Designing an antibody Fv against ribosomal protein mL49

The starting design is an antibody Fv modelled against large ribosomal subunit protein mL49 from Agaricomycetes. Its heavy-chain CDR-H2 cups a target loop, CDR-H3 runs along a strand and beside a helix, and the light chain faces a basic patch. All structures and outcomes here are computed, and none has been tested experimentally.

Target: MRPRGLLKNARALTTSSVAASSSAPLQLAYDVPRNSNGSLPVYTDIRNGGTRHLTLIRNVEGNATRLADDIQQTLFPADSSEAARLKIRVHQNRHLILSGGRWKHSVVEWLSTKGF

Starting design: VH: QVQLVQSGAEVKKPGSSVKVSCKASGGTASSFLVSWVRQAPGQGLEWMGWISRSDGKTNYAQKFQGRVIITADESSNTAYMELNSLKSEDTAVYYCAKMEPLKSSGSEVSYTIVLTIWGQGTMVTVSS VL: DIVLTQTPLSLPVSLGDQASISCRSSQSLLDSDGDTDLHWYLQKPGQSPKLLIYKVSNRLSGVPDRFSGSGSGTDFTLKISRVEAEDLGVYFCSQLDNDPRTTFGAGTKLELK

The two are predicted to dock like this:
């Protein structure tokens, strides 16, 4: 597993450029640890005899709802057909279930651009 | 607060076409996803279709496929619904409605698209 | 296609009554991701429909808590604990599929006796 390293804490370190902030240090509210194979934990699950595709993000640490908020806001342009179809559900504050399309590639790319 | 303002009432002859506009104004919403829904006098609501502005893709109800054309003007936050080959049965109030992702907070949080804010409606009367 | 059947079609009430409106779906609305996209709208005379409750039981901001939604699978209910004059009008249930495509029930008119 790649450590949640200096890059994410660089945002907390960049709060030091604001010096003596009275608020808590900037931290990501969630982490998405890679699986034992070193890959992002994003899987396709196919239901209804092949007609319904789910994209799963598994084993989210911290605030999975905040991860869902960020994906909903930024995965696709807000006025796109993908945004119209995207559905997200948070399960047990540990997993995200995405439906309405085939989202695995987009989700993996999105997580990578956020440093996961 | 976003508002949807529609064009004024129209009287049309059978066989003609109508084009209704729907302009989003106010607020800071970045999304412009719009559905069209109609309501014949004394009747219920009937979904017609939607458009995505950023990619121009549409989804039409089967009943209207081939007769309805929904478009969006990128520069003006305006969507249009054109209905062709009008019949007297097409006499109705035509609404646009904004499609927005809403967050639920029940036992597990979820997001899905819902028709949230509706325009004031446009009466289209088809008569000879 | 999914058909939503509302009962009753007309519901006469006195102010202060409890009202209960049923929406029954021809197919289960519990989709494969464990979610249910069943919504309720109110249309007052001469006005556009307004969203009241989304995803079965979530009240939109500004909707009074006398409105409650419940149900699962194929059977859903909107309840008004104490009807006020501003609650009169036609109530529609609706459902959304994955495309998304929307269908509506035929409506239930809440009106004074």
């Amino acid at each position: 597993m790649r450590p949640r390293g200096l890059l994410k804490n660089a945002r907390a370190l960049t709060t030091s450029s604001v010096a003596a902030s009275s608020s808590a240090p900037l931290q990501l509210a969630y982490d998405v640890p890679r699986n034992s194979n070193g890959s992002l934990p994003v899987y396709t699950d196919i239901r209804n005899g092949g007609t319904r595709h789910l994209t799963l993000i598994r084993n989210v640490e911290g605030n999975a709802t905040r991860l869902a908020d960020d994906i909903q806001q930024t995965l696709f342009p807000a006025d796109s057909s993908e945004a119209a179809r995207l559905k997200i559900r948070v399960h047990q504050n540990r997993h995200l279930i995405l439906s309405g399309g085939r989202w695995k590639h987009s989700v993996v790319e999105w997580l990578s651009t956020k440093g996961f | 607060q976003v508002q949807l303002v529609q064009s004024g009432a129209e009287v049309k002859k059978p066989g003609s076409s109508v084009k209704v506009s729907c302009k989003a104004s106010g607020g800071t919403a970045s999304s412009f996803l719009v559905s069209w829904v109609r309501q014949a006098p004394g009747q219920g609501l009937e979904w017609m279709g939607w458009i995505s502005r950023s990619d121009g893709k549409t989804n039409y109800a089967q009943k209207f496929q081939g007769r309805v054309i929904i478009t969006a003007d990128e520069s003006s936050n305006t969507a249009y619904m054109e209905l062709n080959s009008l019949k007297s049965e097409d006499t109705a109030v035509y609404y646009c409605a904004k499609m927005e992702p809403l967050k639920s907070s029940g036992s597990e949080v979820s997001y899905t698209i819902v028709l949230t804010i509706w325009g004031q409606g446009t009466m289209v009367t088809v008569s000879s | 296609d999914i058909v939503l059947t509302q009962t009753p079609l007309s519901l006469p009430v006195s102010l202060g009554d409890q009202a209960s409106i049923s929406c029954r779906s021809s197919q289960s609305l519990l989709d494969s991701d464990g979610d249910t996209d069943l919504h309720w709208y109110l249309q007052k005379p001469g006005q556009s429909p307004k969203l009241l409750i989304y995803k079965v039981s979530n009240r939109l901001s500004g909707v009074p808590d006398r409105f409650s939604g419940s149900g699962s699978g194929t059977d859903f209910t909107l309840k008004i604990s104490r009807v006020e004059a501003e609650d009169l009008g036609v109530y529609f249930c609706s459902q959304l599929d994955n495309d998304p495509r929307t269908t509506f029930g035929a409506g239930t008119k809440l009106e004074l006796k």

Binder residues carry the prefix H: or L: and are numbered sequentially along each chain, while target residues have no prefix. At the outset, H:R53 and H:S54 hold D79, H:V109 and H:Y111 form backbone hydrogen bonds with V90 and I88, and the aspartates of CDR-L1 gather around K87.

Trial 1 changes D to F at position L:35, and predicted binding is improved. The CDR-L1 aspartate only grazes K87, whereas phenylalanine packs against K87, I88 and R89. Lysine and arginine have long hydrocarbon stems, which probably give the ring a surface to cover. This becomes the best design so far.

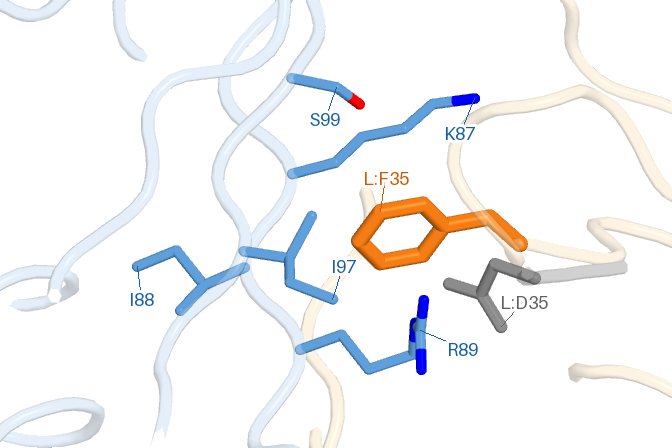
D to F at L:35 beside K87, I88 and R89, with the old side chain gray, the new one orange and target residues blue. Dashes in these pictures mark polar contacts in a single prediction; the text follows the consensus of the predictions, so the two can differ.

Trial 2 combines F to V at H:32, S to E at H:110 and F to L at L:35, giving a much poorer predicted binder. Leucine reaches only R89, valine loses a faint touch on D79, and glutamate rests on R89 as serine does. H:S54 also loses its backbone bond to D79. Reduced packing may contribute, but the three effects cannot be separated.

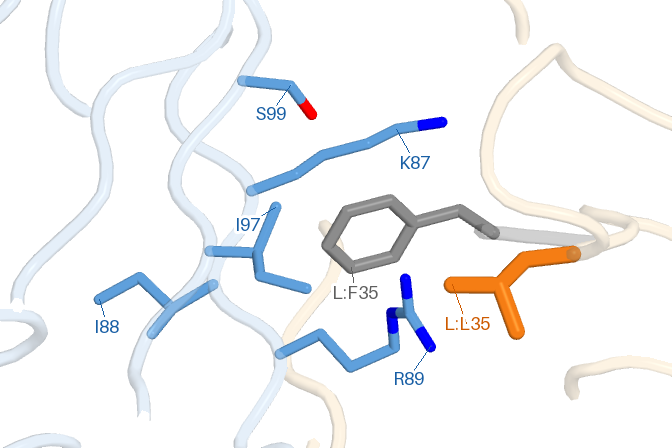
F to L at L:35, near K87, I88 and R89.

In trial 3, P to L at H:101 is predicted to destabilize the complex greatly. Both residues pack on helical Q72, so the direct contact explains little. H:R53 loses its salt bridge to D79, and proline's rigidity may help set the loop arrangement.

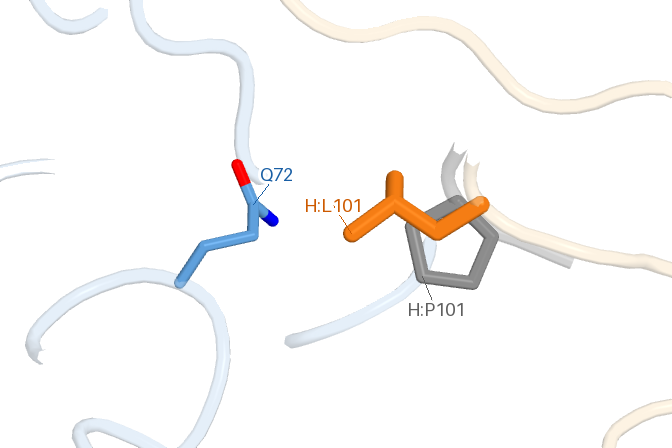
P to L at H:101 beside Q72, with the old binder laid onto the new pose.

Trial 4 makes D to F at L:31, S to L at L:32 and D to N at L:33. Predicted binding is sharply reduced. In the best design so far, both aspartates pair with R52. Those salt bridges disappear, as does the L:32 backbone bond to R47. Asparagine keeps the bonds to R89 and S99, suggesting that these alone are not enough.

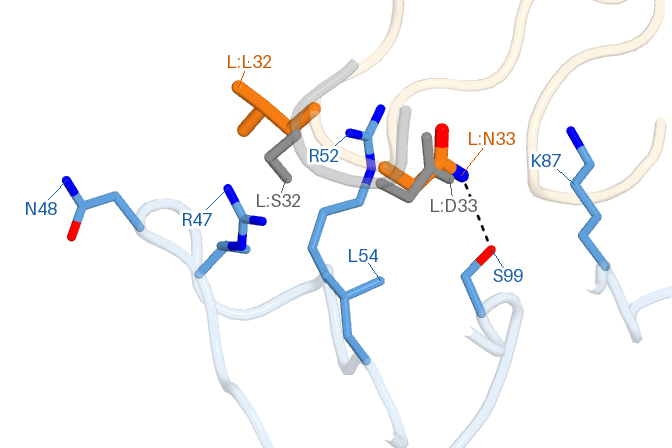
D to N at L:33 and S to L at L:32, near R47, R52 and S99.

Trial 5 brings R to I at H:53, P to Q at H:101 and D to W at L:31, a set computed to be very unfavorable. Isoleucine gives up arginine's salt bridge and backbone bond to D79, and tryptophan trades the R52 salt bridge for packing. Glutamine's new hydrogen bonds to Q72 and the A83 backbone apparently cannot compensate.

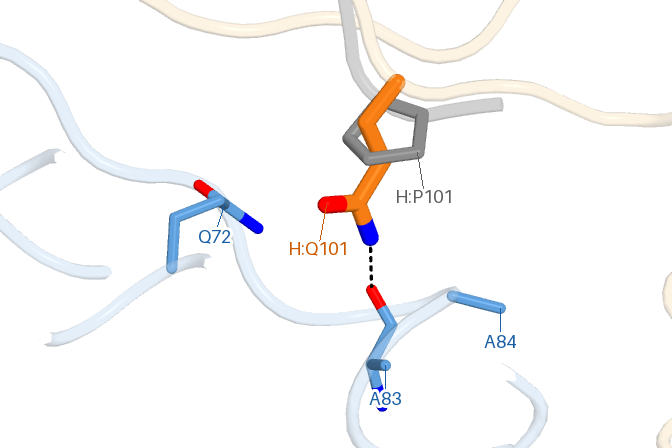
P to Q at H:101, near Q72 and A83.

With E to Y at H:108, D to Y at L:37 and N to Q at L:98, trial 6 is a far poorer predicted binder. The original residues bond to R89, H91 and K87. The variant cannot be placed reliably on the target, so any blame on lost charge or added bulk is conjecture.

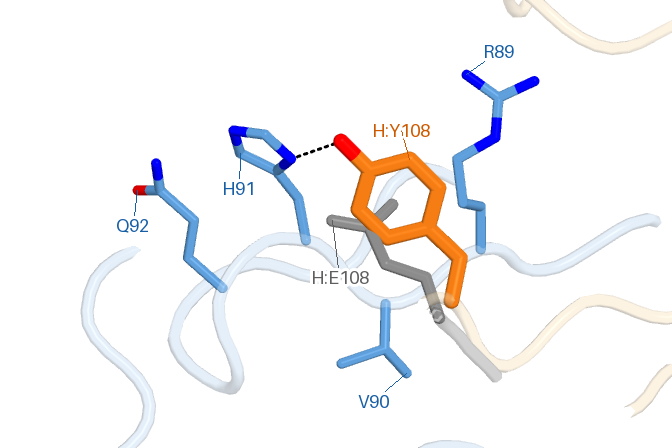
E to Y at H:108, with R89, V90 and H91.

Trial 7 changes D to M at L:33, and predicted binding falls steeply. Methionine packs on L54, I97 and S99 and keeps the backbone bond to R89. However, the S99 hydrogen bond goes, and neither L:33 nor L:D31 now pairs with R52. Polar pairing seems worth more here than hydrophobic contact.

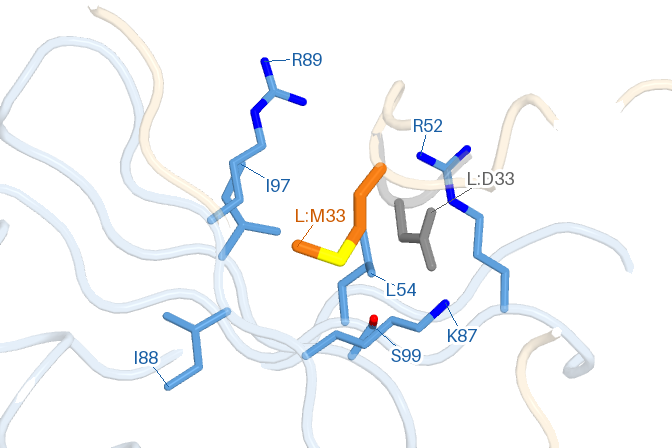
D to M at L:33, among R52, L54, I97 and S99.

Trial 8 joins S to T at H:31, D to Y at L:33 and F to L at L:35, and is predicted to destabilize the complex severely. Threonine keeps serine's packing on A78. Tyrosine hydrogen-bonds to D45 and R47 and packs widely, but forfeits the R52 salt bridge and the S99 bond, while leucine again reaches only R89. Extra contacts need not make up for those they replace.

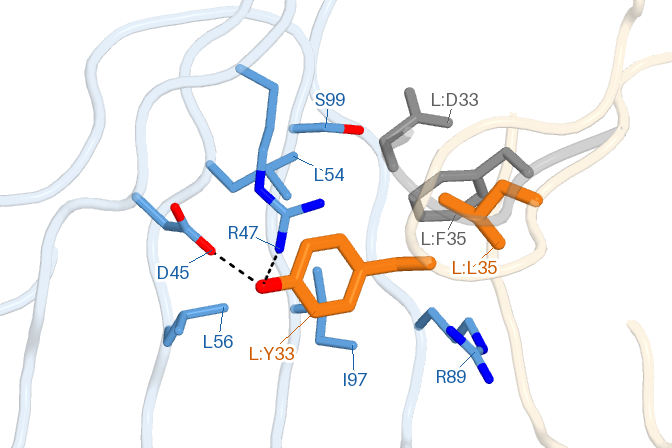
D to Y at L:33 and F to L at L:35, near D45, R47 and R89.

Trial 9 makes S to F at H:31, R to K at H:53 and V to A at H:109, and predicted binding is reduced. Phenylalanine still packs on A78. Lysine keeps the positive charge yet hardly meets D79, and alanine retains the V90 backbone bond without valine's packing on T65 and V90. Either loss could matter.

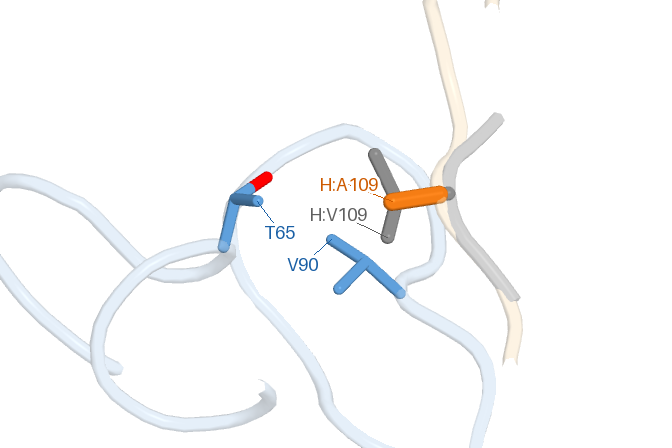
V to A at H:109, beside T65 and V90.

In trial 10, E to T at H:108 is computed to be strongly unfavorable. Glutamate forms a salt bridge with R89 and a hydrogen bond with H91, while threonine merely packs on R89. This strand appears to call for a long, acidic partner.

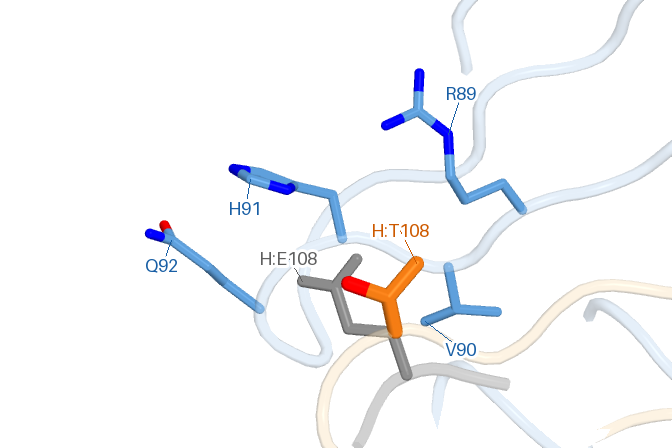
E to T at H:108, near R89 and H91.

Trial 11 combines I to V at H:113, L to D at L:96 and N to H at L:98, yielding a better predicted binder. Valine still packs on A84, and L:96 stays at the fringe of K87. Histidine exchanges asparagine's K87 bond for hydrogen bonding and packing with R52, and H:E108 gains packing on V90 and H91. No substitution can be credited alone, and all three are carried forward.

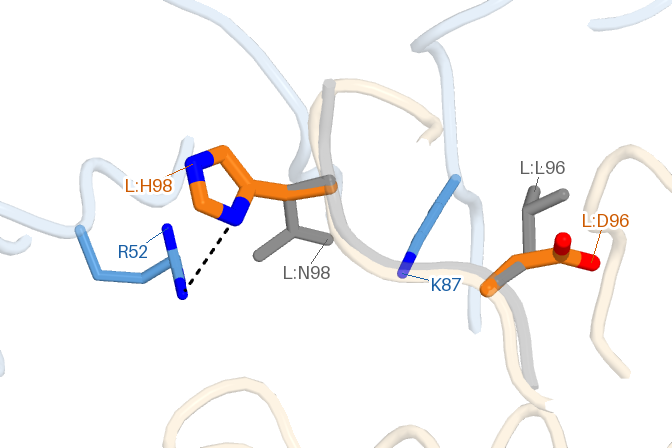
N to H at L:98 and L to D at L:96, with R52 and K87.

Trial 12 makes L to I at H:33, S to A at H:52 and V to P at H:113, which together are predicted to stabilize the complex. Isoleucine adds A83 to the packing on D79 and A84. Alanine drops serine's bonds to the target backbone but still sits against S80 and S81, and proline stays on A84. H:S54 gains a bond to the S80 backbone and H:M99 reaches A84, suggesting a snugger overall fit. All three join the best design so far.

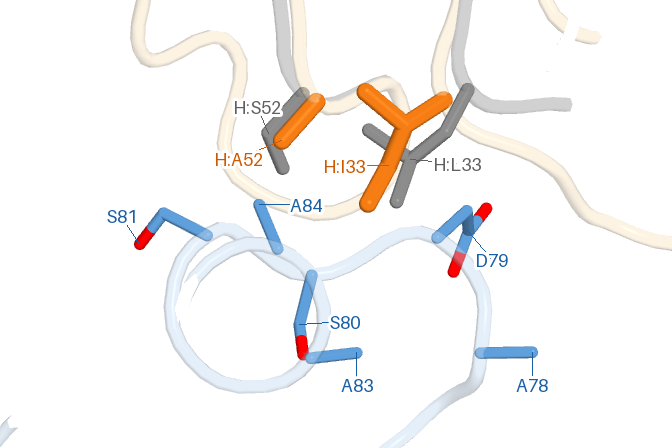
L to I at H:33 and S to A at H:52, along D79, S80, S81, A83 and A84.

Trial 13 introduces A to Y at H:52, S to G at H:110 and D to E at L:37. Predicted binding is greatly reduced. Glutamate preserves the K87 salt bridge, but glycine scarcely reaches R89. Tyrosine shifts the packing from S80 toward R85, while H:I33 loses D79 and A83 and H:W50 loses S81. The large ring may be wedging the target loop away.

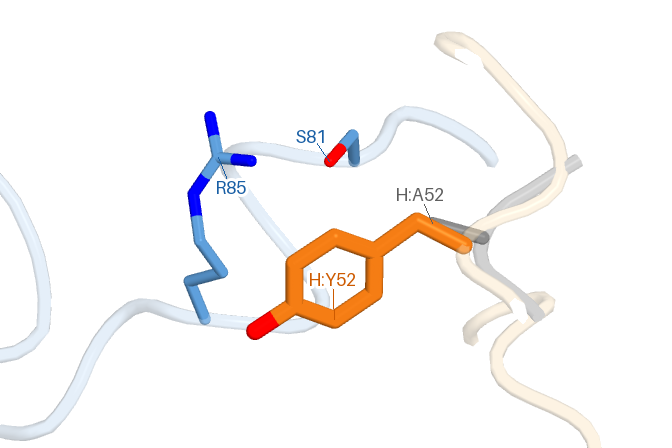
A to Y at H:52 near S81 and R85, with the old binder laid onto the new pose.

Trial 14, with I to L at H:33, D to L at L:33 and F to V at L:35, is a poorer predicted binder. The heavy-chain contacts at position 33 are unchanged. L:L33 packs broadly but loses the S99 hydrogen bond, valine covers only R89, and L:D31 turns from R52 to K87. This echoes the earlier CDR-L1 results.

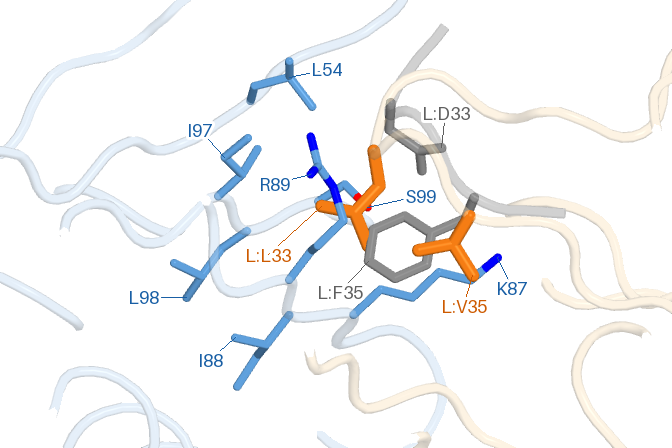
D to L at L:33 and F to V at L:35, beside K87, R89 and S99.

Trial 15 changes S to E at H:54 and is computed to be highly unfavorable. Serine hydrogen-bonds to D79 and the S80 backbone. Glutamate loses these bonds and brings a negative charge close to E82, so both size and repulsion probably count against it.

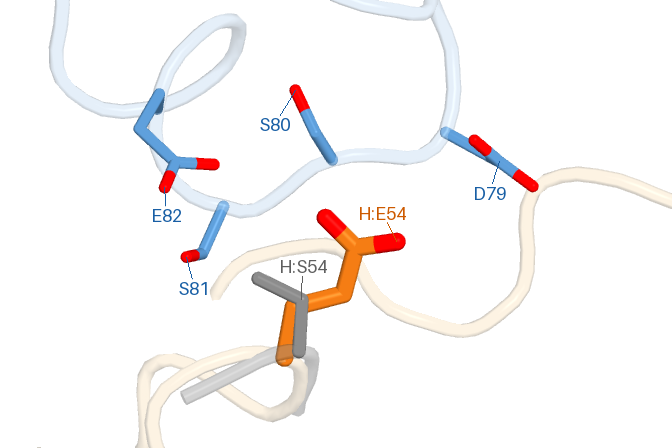
S to E at H:54 near D79, S80 and E82, with the old binder laid onto the new pose.

Trial 16 combines V to W at H:109, F to N at L:35 and D to F at L:37, and predicted binding drops markedly. No dependable arrangement of the complex emerges. Crowding at T65 and V90, loss of the ring's packing and loss of the K87 salt bridge are all plausible causes.

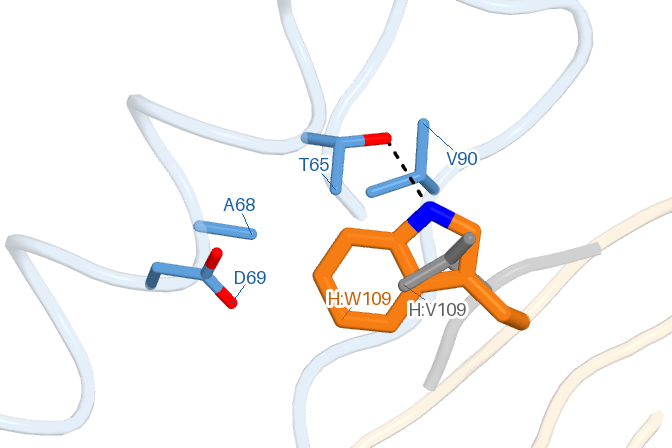
V to W at H:109, with T65 and V90.

In trial 17, P to D at H:113 gives a much poorer predicted binder, whose position on the target is uncertain. Isoleucine, valine and proline all pack on A84 here, so a charge probably suits this nonpolar spot badly.

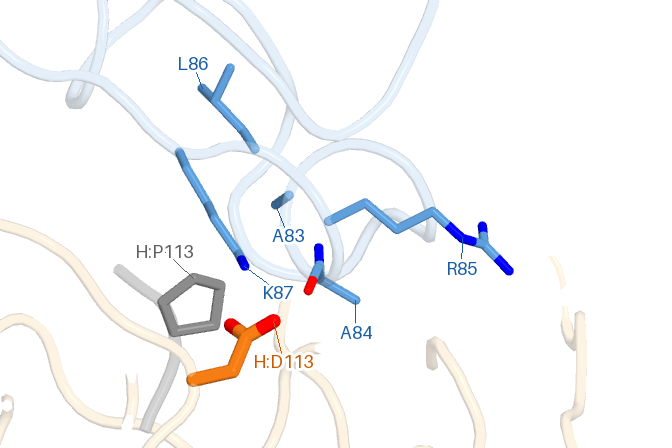
P to D at H:113 near A84, with the variant laid onto the earlier design's pose.

The overall best design comes from trial 12. It carries H:I33, H:A52, H:P113, L:F35, L:D96 and L:H98, and is a far better predicted binder than the start, with a confidently modelled interface.

Final design: VH: QVQLVQSGAEVKKPGSSVKVSCKASGGTASSFIVSWVRQAPGQGLEWMGWIARSDGKTNYAQKFQGRVIITADESSNTAYMELNSLKSEDTAVYYCAKMEPLKSSGSEVSYTPVLTIWGQGTMVTVSS VL: DIVLTQTPLSLPVSLGDQASISCRSSQSLLDSDGFTDLHWYLQKPGQSPKLLIYKVSNRLSGVPDRFSGSGSGTDFTLKISRVEAEDLGVYFCSQDDHDPRTTFGAGTKLELK

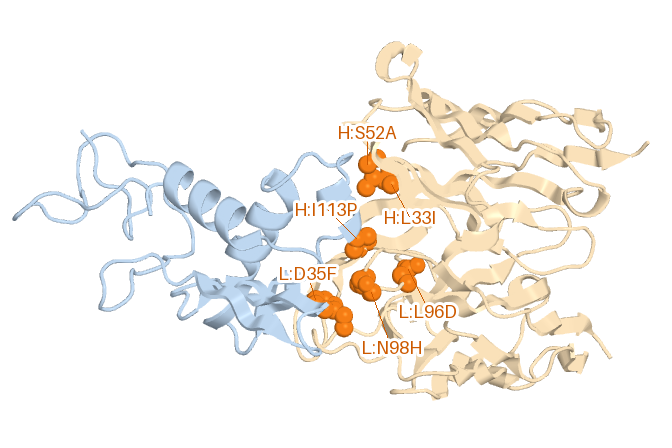
The final complex, with the target pale blue, the binder pale orange and side chains that differ from the start as orange spheres.

Against the basic patch, the predictions favor an aromatic ring at L:35 covering K87, I88 and R89, surrounded by polar partners: aspartate at L:33 for S99, glutamate at H:108 for R89 and H91, and probably aspartates at L:31 and L:37 for R52 and K87. Around the D79 loop, they favor serine at H:54 and, on evidence from combined substitutions, arginine at H:53 and a small residue at H:52. In CDR-H3, they favor proline at H:101, a nonpolar residue at H:113 against A84, and probably valine at H:109, with its backbone bond to V90 and that of H:Y111 to I88 preserved. They disfavor trading these acidic side chains for hydrophobic ones, crowding the D79 loop, and placing a negative charge at H:54 or H:113.